The binder covers a patch on an HTH LytTR-type domain-containing protein from Bacillales: a lysine- and arginine-rich strand, the loop leading into it, and neighbouring acidic and aromatic side chains.

The target sequence is: MSSLLEARNVYEDFEVETDILFFKVGDHDLVIFHGRNYNIKKRMSAEQLNRLLSNSSYYHVYGSCYVNLNKISAIEDDCIYFGEKGLYAKNVRVPRRKQESIRHLLKGLTS

The starting design, a 75-residue minibinder, is: NLIPLKKPYISDIDGDIEIIPNNALFDKKENIVSGYIDDKKLKIKFDKKSGKYVTIYKGKKFILKLDKKDLKKIQ

Co-folded model of the target and the binder:
């Protein structure tokens, strides 16, 4: 029997798959989740982090940055955009070699 | 009379969750800090008993945290 993970406490404070655009994994298992209008910093256990990184909705873009494939609106000018423009609009730089892979994955999500 | 804060965040009591509000402003006249989480305005009021700026968010108590530069703005 495996012990239950603490991942549910993370989701009780915010809905990662529906609310989070991307996250960055820092030192000492510190994860910064980037929502449309806010950022949430949470220290996660190794088991919680492993479950997070195993979620197929997230794609490793570079270094510590993972984007939610379901939130990508466009890829232009070496940046990933997540929808609305304006005061709180966010974007993530993406290496050129990964852009085609992401576009391929996005086609799979819409088909 | 609204003074922008550069690196504010709010933290729950246990330090497990830290939330960074957008467009945080200090209102010196009212002695409050305001900002936005999920397009909702958040007001963080000074609590004389604890000496901290405090708010309730999603039913939980949060405390404002500021770096030295932002602390000078409110003192």
């Amino acid at each position: 029997m495996s012990s239950l993970l603490e991942a549910r406490n993370v989701y009780e404070d915010f809905e990662v798959e529906t609310d989070i655009l991307f996250f960055k994994v820092g030192d000492h298992d510190l994860v910064i989740f980037h929502g449309r209008n806010y950022n949430i910093k949470k220290r996660m256990s190794a088991e919680q982090l492993n479950r997070l990184l195993s979620n197929s909705s997230y794609y490793h873009v570079y270094g510590s940055c993972y984007v939610n494939l379901n939130k990508i609106s466009a890829i232009e000018d070496d940046c990933i955009y997540f929808g609305e423009k304006g005061l709180y609009a966010k974007n993530v730089r993406v290496p050129r070699r990964k852009q085609e892979s992401i576009r391929h994955l996005l086609k799979g999500l819409t088909s | 009379n609204l003074i922008p804060l550069k690196k504010p965040y709010i933290s729950d009591i246990d330090g497990d969750i830290e939330i960074i509000p957008n467009n945080a402003l200090f209102d010196k006249k009212e002695n409050i800090v305001s900002g936005y989480i999920d397009d909702k305005k958040l007001k963080i009021k000074f609590d004389k008993k604890s000496g901290k700026y405090v708010t309730i968010y999603k039913g939980k108590k949060f405390i404002l945290k500021l770096d030295k530069k932002d602390l000078k703005k409110i003192q």

Every structure and every effect on binding described here is computed, not measured. At the outset, the binder cannot be placed on the target with confidence.

Trial 1 makes P8A in a binder loop, and the design ranks about the same as the start. Neither version has a reliable position on the target, so there are no contacts to compare. The starting design stays.

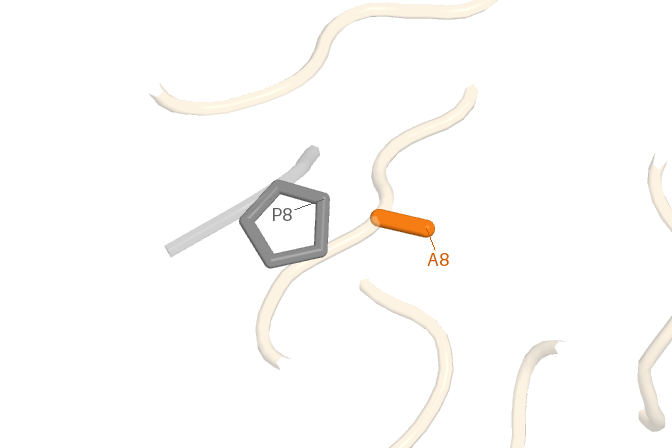
Close-up of P8A, with the old side chain gray and the new one orange; target residues, blue in other close-ups, are too distant to be drawn. Each close-up shows one of several predicted models, with close polar atoms joined by dashes; the text counts only contacts that most of the models share.

Trial 2 makes I20F in the binder's third strand and ranks far higher. The binder now has a defined pose, in which F20 forms a backbone-to-backbone hydrogen bond with target N39 and rests against target N39 and K41. Isoleucine offers the same backbone groups, so the gain probably comes from the ring, whose broad face can lie across an amide and the aliphatic stem of a lysine. I20F is carried forward in the best design so far.

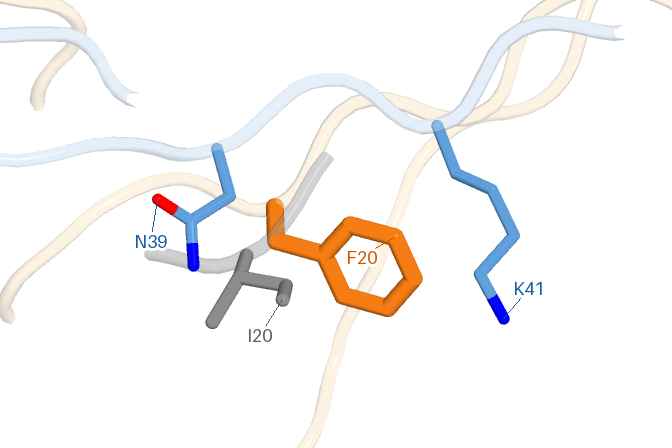
Close-up of I20F with target N39 and K41.

Trial 3 combines F20I with the loop mutations K7N and N22P, and ranks far lower. Binder I20 loses the hydrogen bond to target N39 and only grazes target N37, Y38 and N39. Binder P22 keeps the contact with target N37 and adds target Y88, while position 7 has no lasting contact in either form. Undoing the mutation of trial 2 is the likeliest cause, though it is not isolated here.

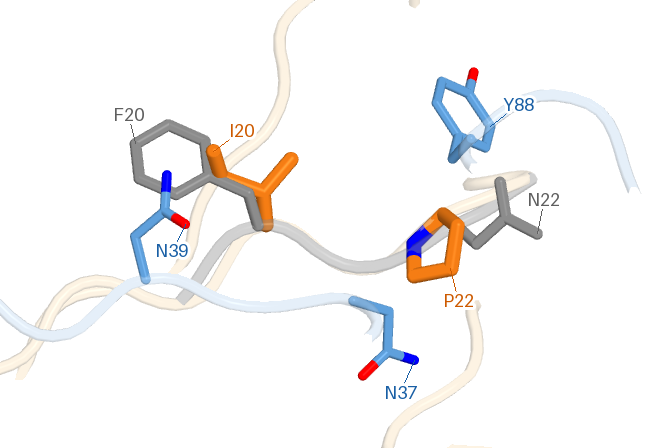
F20I and N22P with target N37, N39 and Y88, the old binder overlaid on the new pose.

In trial 4, I17R, F20I and P21I together rank far lower. In the best design so far, I17 of the third strand leans on target K42, F20 covers target N39 and K41, and loop residue P21 brushes target N37 and Y38. The variant has no dependable pose. Besides removing the ring, it puts a positive charge on a strand facing target lysines, which may add to the loss.

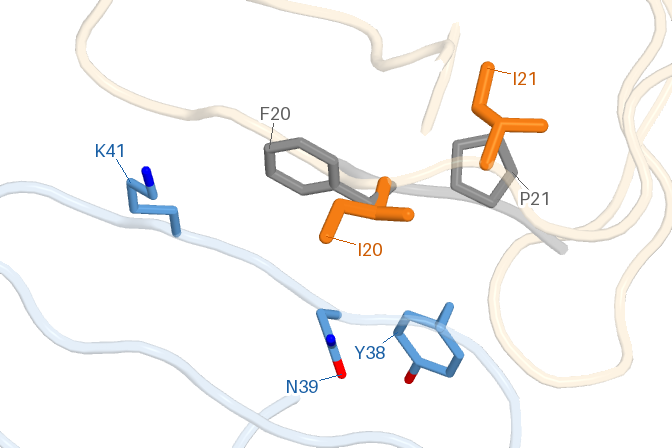
F20I and P21I with target Y38, N39 and K41, the variant overlaid on the earlier pose.

Trial 5 introduces D16Q, I19Y and N22S, and the design ranks lower. The binder sits differently: the backbone of loop position 16 bonds to target K41 instead of R43, and strand position 19 moves from target I40 to Y38. Binder S22 loses the contact with target N37. Positions 16 and 19 both move by two target residues, which suggests that the paired strands have slipped in register.

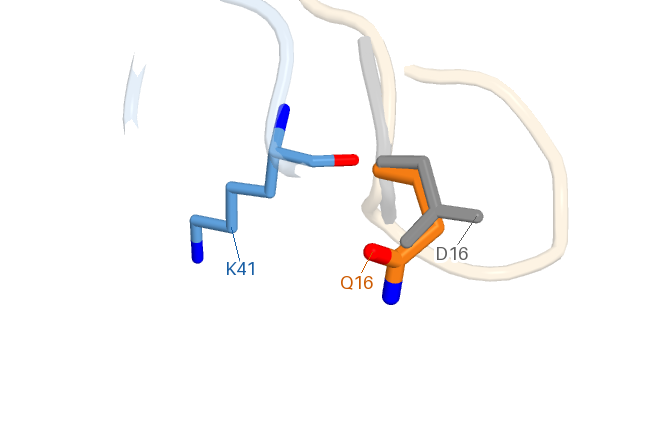
D16Q with target K41, the old binder overlaid on the new pose.

Trial 6, K60Y in the binder's eighth strand, ranks lower. The lysine's salt bridge with target E12 gives way to a tyrosine that hydrogen-bonds to target D13 and lies against target D13 and F14. The pose shifts too: the backbones of binder D16, E18 and F20 now pair with target K41, N39 and N37, and binder I19 leaves target I40. A mutation outside the pairing strand can thus change its register, and the new local contacts apparently do not make up for what is lost.

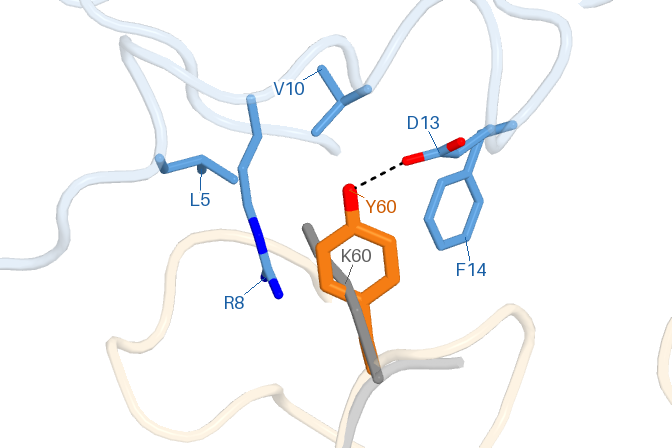
K60Y with target L5, R8, V10, D13 and F14, the old binder overlaid on the new pose.

With I19L, P21S and D38R, trial 7 ranks far lower. Beforehand, binder I19 rests on target I40, binder P21 makes only light contact, and binder loop residue D38 forms a salt bridge with target R36 and a backbone hydrogen bond to target N37. Afterwards the binder cannot be placed reliably. Reversing the charge beside a target arginine is a plausible cause, but the three mutations cannot be separated.

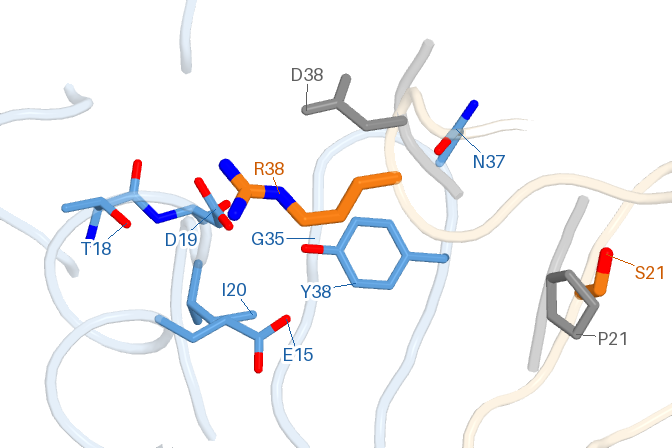
D38R and P21S with target residues including D19, N37 and Y38, the variant overlaid on the earlier pose.

Trial 8 makes K7L, D16E and Y53F, and ranks far lower. Binder E16 retains the backbone bond with target R43, and neither loop position 7 nor position 53 in the seventh strand touches the target consistently, before or after. The contacts do not explain this drop.

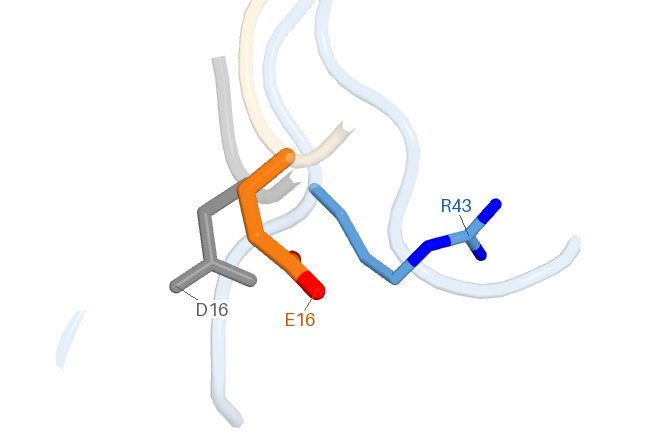
Close-up of D16E with target R43.

In trial 9, the set F20R, I37L and Y57F ranks lower. Binder R20 keeps the backbone bond with target N39, but replaces the ring's packing with a positive charge close to target K41, where repulsion is likely. Binder L37, in the fifth strand, still rests on target Y38, and position 57, in the seventh, stays out of steady contact. A new backbone bond between binder N22 and target N37 is not enough to compensate.

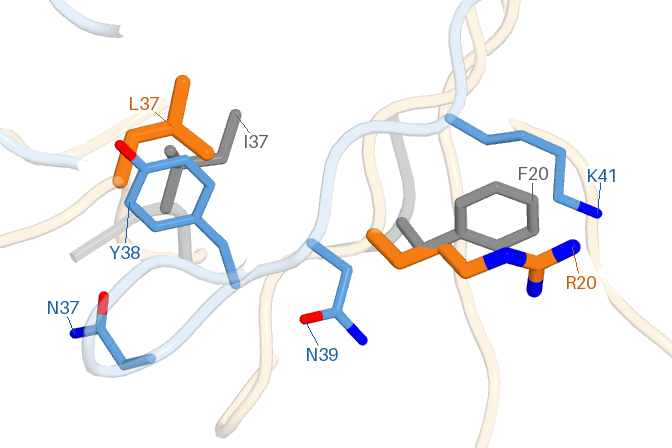
F20R and I37L with target N37, Y38, N39 and K41.

Trial 10 makes N22P alone, and the result ranks lower. The asparagine lies against target N37, whereas the proline makes no lasting contact and the binder adopts another pose. Proline restricts the backbone, and with its present neighbours it may steer the loop away from the target.

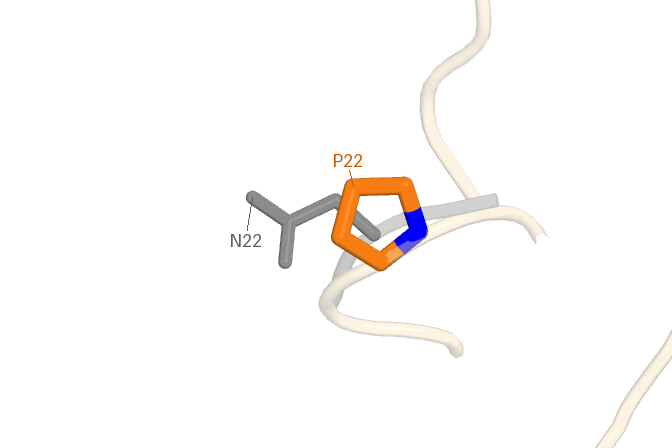
N22P, the old binder overlaid on the new pose, with no target residue near enough to be drawn.

Trial 11 brings D16N, I17H and P21L, and ranks far lower. The backbones of binder positions 16, 18 and 20 exchange target R43, K41 and N39 for K41, N39 and N37. Binder position 17 moves from target K42 to I40, which binder I19 vacates, and binder L21 gains a backbone hydrogen bond to target Y88. The two-residue slip again accompanies a lower rank, though which mutation drives it is unresolved.

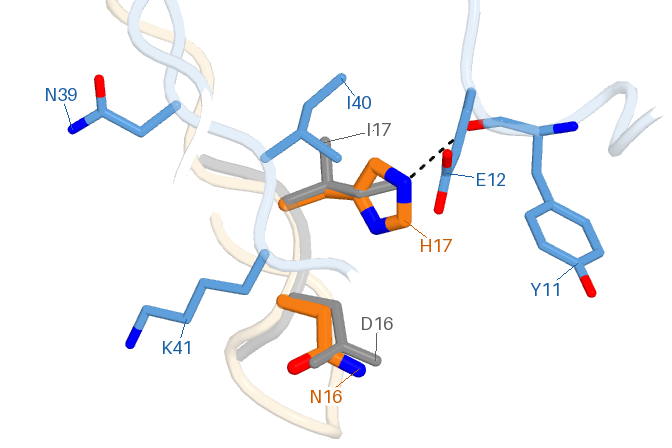
I17H and D16N with target Y11, E12, N39, I40 and K41, the old binder overlaid on the new pose.

F20S, D38V and Y57N make up trial 12, which ranks far lower. No trustworthy pose remains. Serine is too small to cover target N39 and K41 as the ring does, and valine cannot form the salt bridge with target R36. Binder Y57 has no steady contact to lose, so any effect from it is probably indirect.

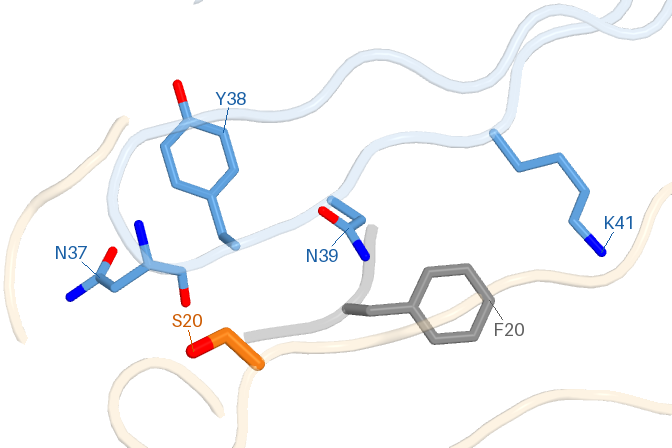
F20S with target N37, Y38, N39 and K41, the variant overlaid on the earlier pose.

Trial 13 makes three loop mutations, D14N, N22P and N23P, and ranks higher. Binder P22 lies against target Y88 as well as N37, binder P23 lightly meets target Y88, and position 14 remains without steady contact. Elsewhere, binder K58 gains a salt bridge with target D19. Since N22P alone ranks lower, the gain needs at least one of the other two mutations; perhaps consecutive prolines hold the loop in a shape that suits the target's tyrosine. All three join I20F in the best design so far.

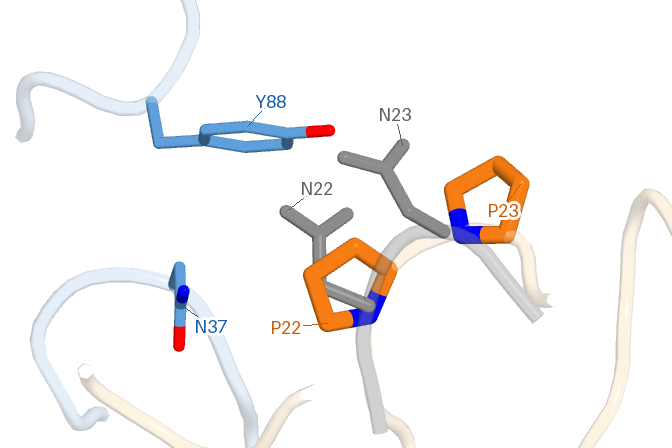
N22P and N23P with target N37 and Y88.

Trial 14, with P8A, F20I and P22I, ranks far lower than this updated design. Binder I20 keeps the backbone bond with target N39 and still touches target K41, but no longer packs against N39. Binder I22 loses target N37 and Y88, and position 8 stays away from the interface. Reduced packing at positions 20 and 22 is the probable cost, suggesting that the backbone bond alone is not sufficient.

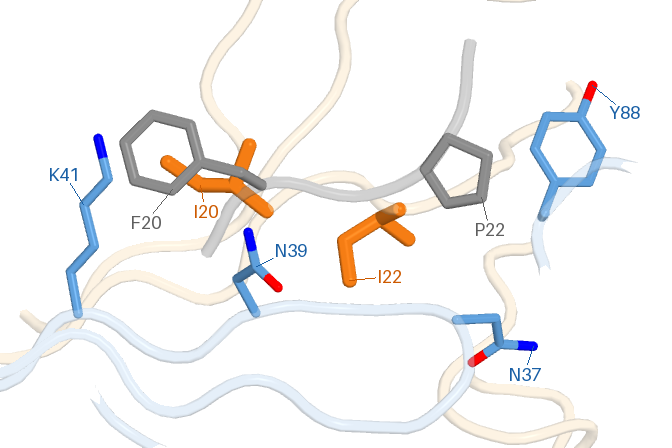
F20I and P22I with target N37, N39, K41 and Y88.

In trial 15, the single mutation D16E ranks far lower. Binder D16 pairs through its backbone with target R43, whereas the variant has no reliable pose. The charge is unchanged, so side-chain length may matter, perhaps because aspartate better supports the loop entering the strand. The contacts do not settle this, since E16 keeps that bond in trial 8, but the mutation may have contributed to that drop too.

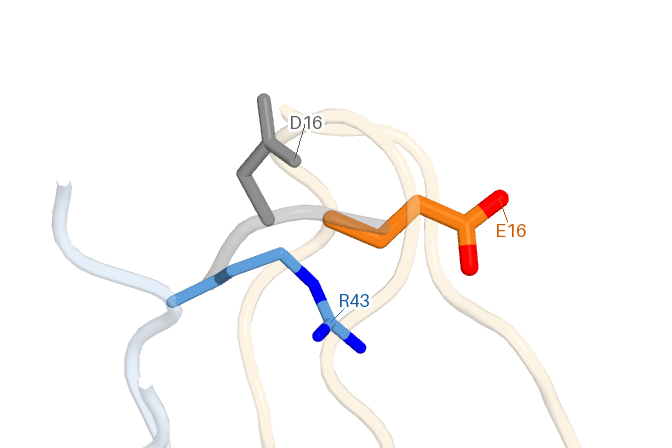
D16E with target R43, the variant overlaid on the earlier pose.

Trial 16 combines E18D, F20L and D38S, and ranks far lower. In a different pose, the backbone of binder strand position 18 moves from target K41 to N39, and that of position 20 from target N39 to N37. Binder S38 gives up the hydrogen bond to target N37 and the packing against target Y38. In the best design so far, binder D38 sits near the like-charged target D19, but any relief from removing that charge appears to be outweighed.

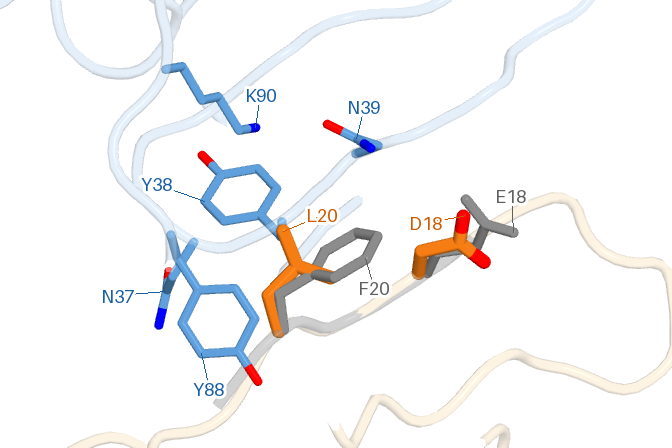
F20L and E18D with target N37, Y38, N39, Y88 and K90, the old binder overlaid on the new pose.

With D38H, K58N and F62N, trial 17 ranks far lower. The variant cannot be positioned with confidence. It replaces binder D38, which holds target N37 and Y38, and binder loop residue K58, which lies against target D13 and bridges to target D19. Binder F62, in the eighth strand, has no steady target contact but might support the fold. Any of the three could be responsible.

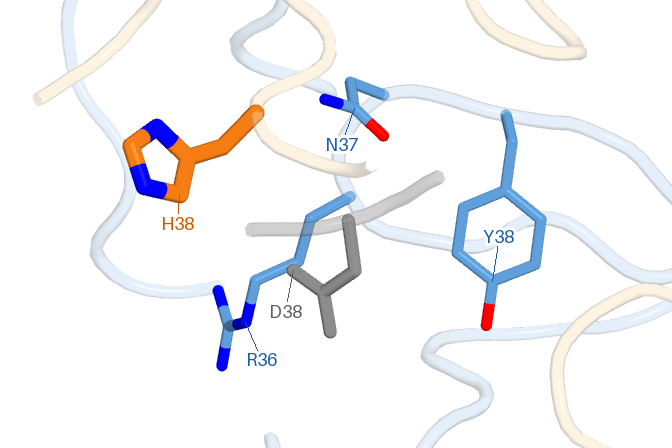
D38H with target R36, N37 and Y38, the variant overlaid on the earlier pose.

Trial 18 makes P23N, T55V and K60R, and the design ranks far lower. Binder R60 forms a salt bridge with target D13, which the lysine only grazes. Binder N23 loses the light contact with target Y88, and position 55 in the seventh strand has no lasting contact either way. These contacts hardly account for so large a fall. P23N does restore the P22 and N23 pairing of trial 10, which fits a structural role for the second proline without proving it.

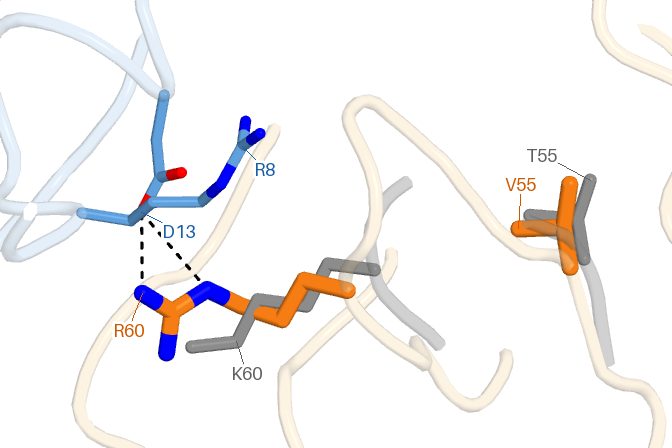
K60R and T55V with target R8 and D13.

The best design overall comes from trial 13 and carries D14N, I20F, N22P and N23P. It ranks far higher than the start, and its interface is predicted with confidence.

Its sequence is: NLIPLKKPYISDINGDIEIFPPPALFDKKENIVSGYIDDKKLKIKFDKKSGKYVTIYKGKKFILKLDKKDLKKIQ

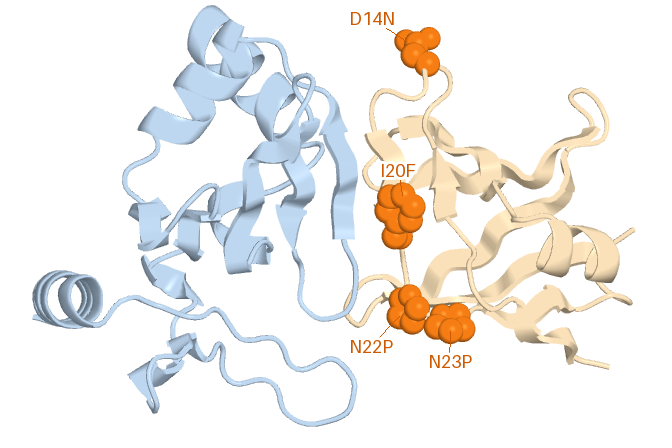
The whole final complex, with the target pale blue, the binder pale orange and the side chains that differ from the start as orange spheres.

Against this target, the predictions favor a binder strand paired in one register, with the backbones of D16, E18 and F20 bonded to target R43, K41 and N39. Between them, the hydrophobic binder residues I17 and I19 rest on target F14 and I40. The clearest side-chain preferences, each tested by a single mutation, are phenylalanine over isoleucine at position 20, where the ring covers target N39 and K41, and aspartate over glutamate at position 16.

Around that strand, the favored binder sets P22 against target N37 and Y88, a mutation that ranks higher only in the company of N14 and P23. It also has an aliphatic side chain at position 37 on target Y38, D38 against target N37 and Y38, and a positive charge at position 58 facing target D19, although these were only changed in combination. The predictions argue against small, aliphatic or positively charged replacements for F20, against tyrosine at binder position 60, and against mutations that slide the strand two residues along the target, even when they create new contacts.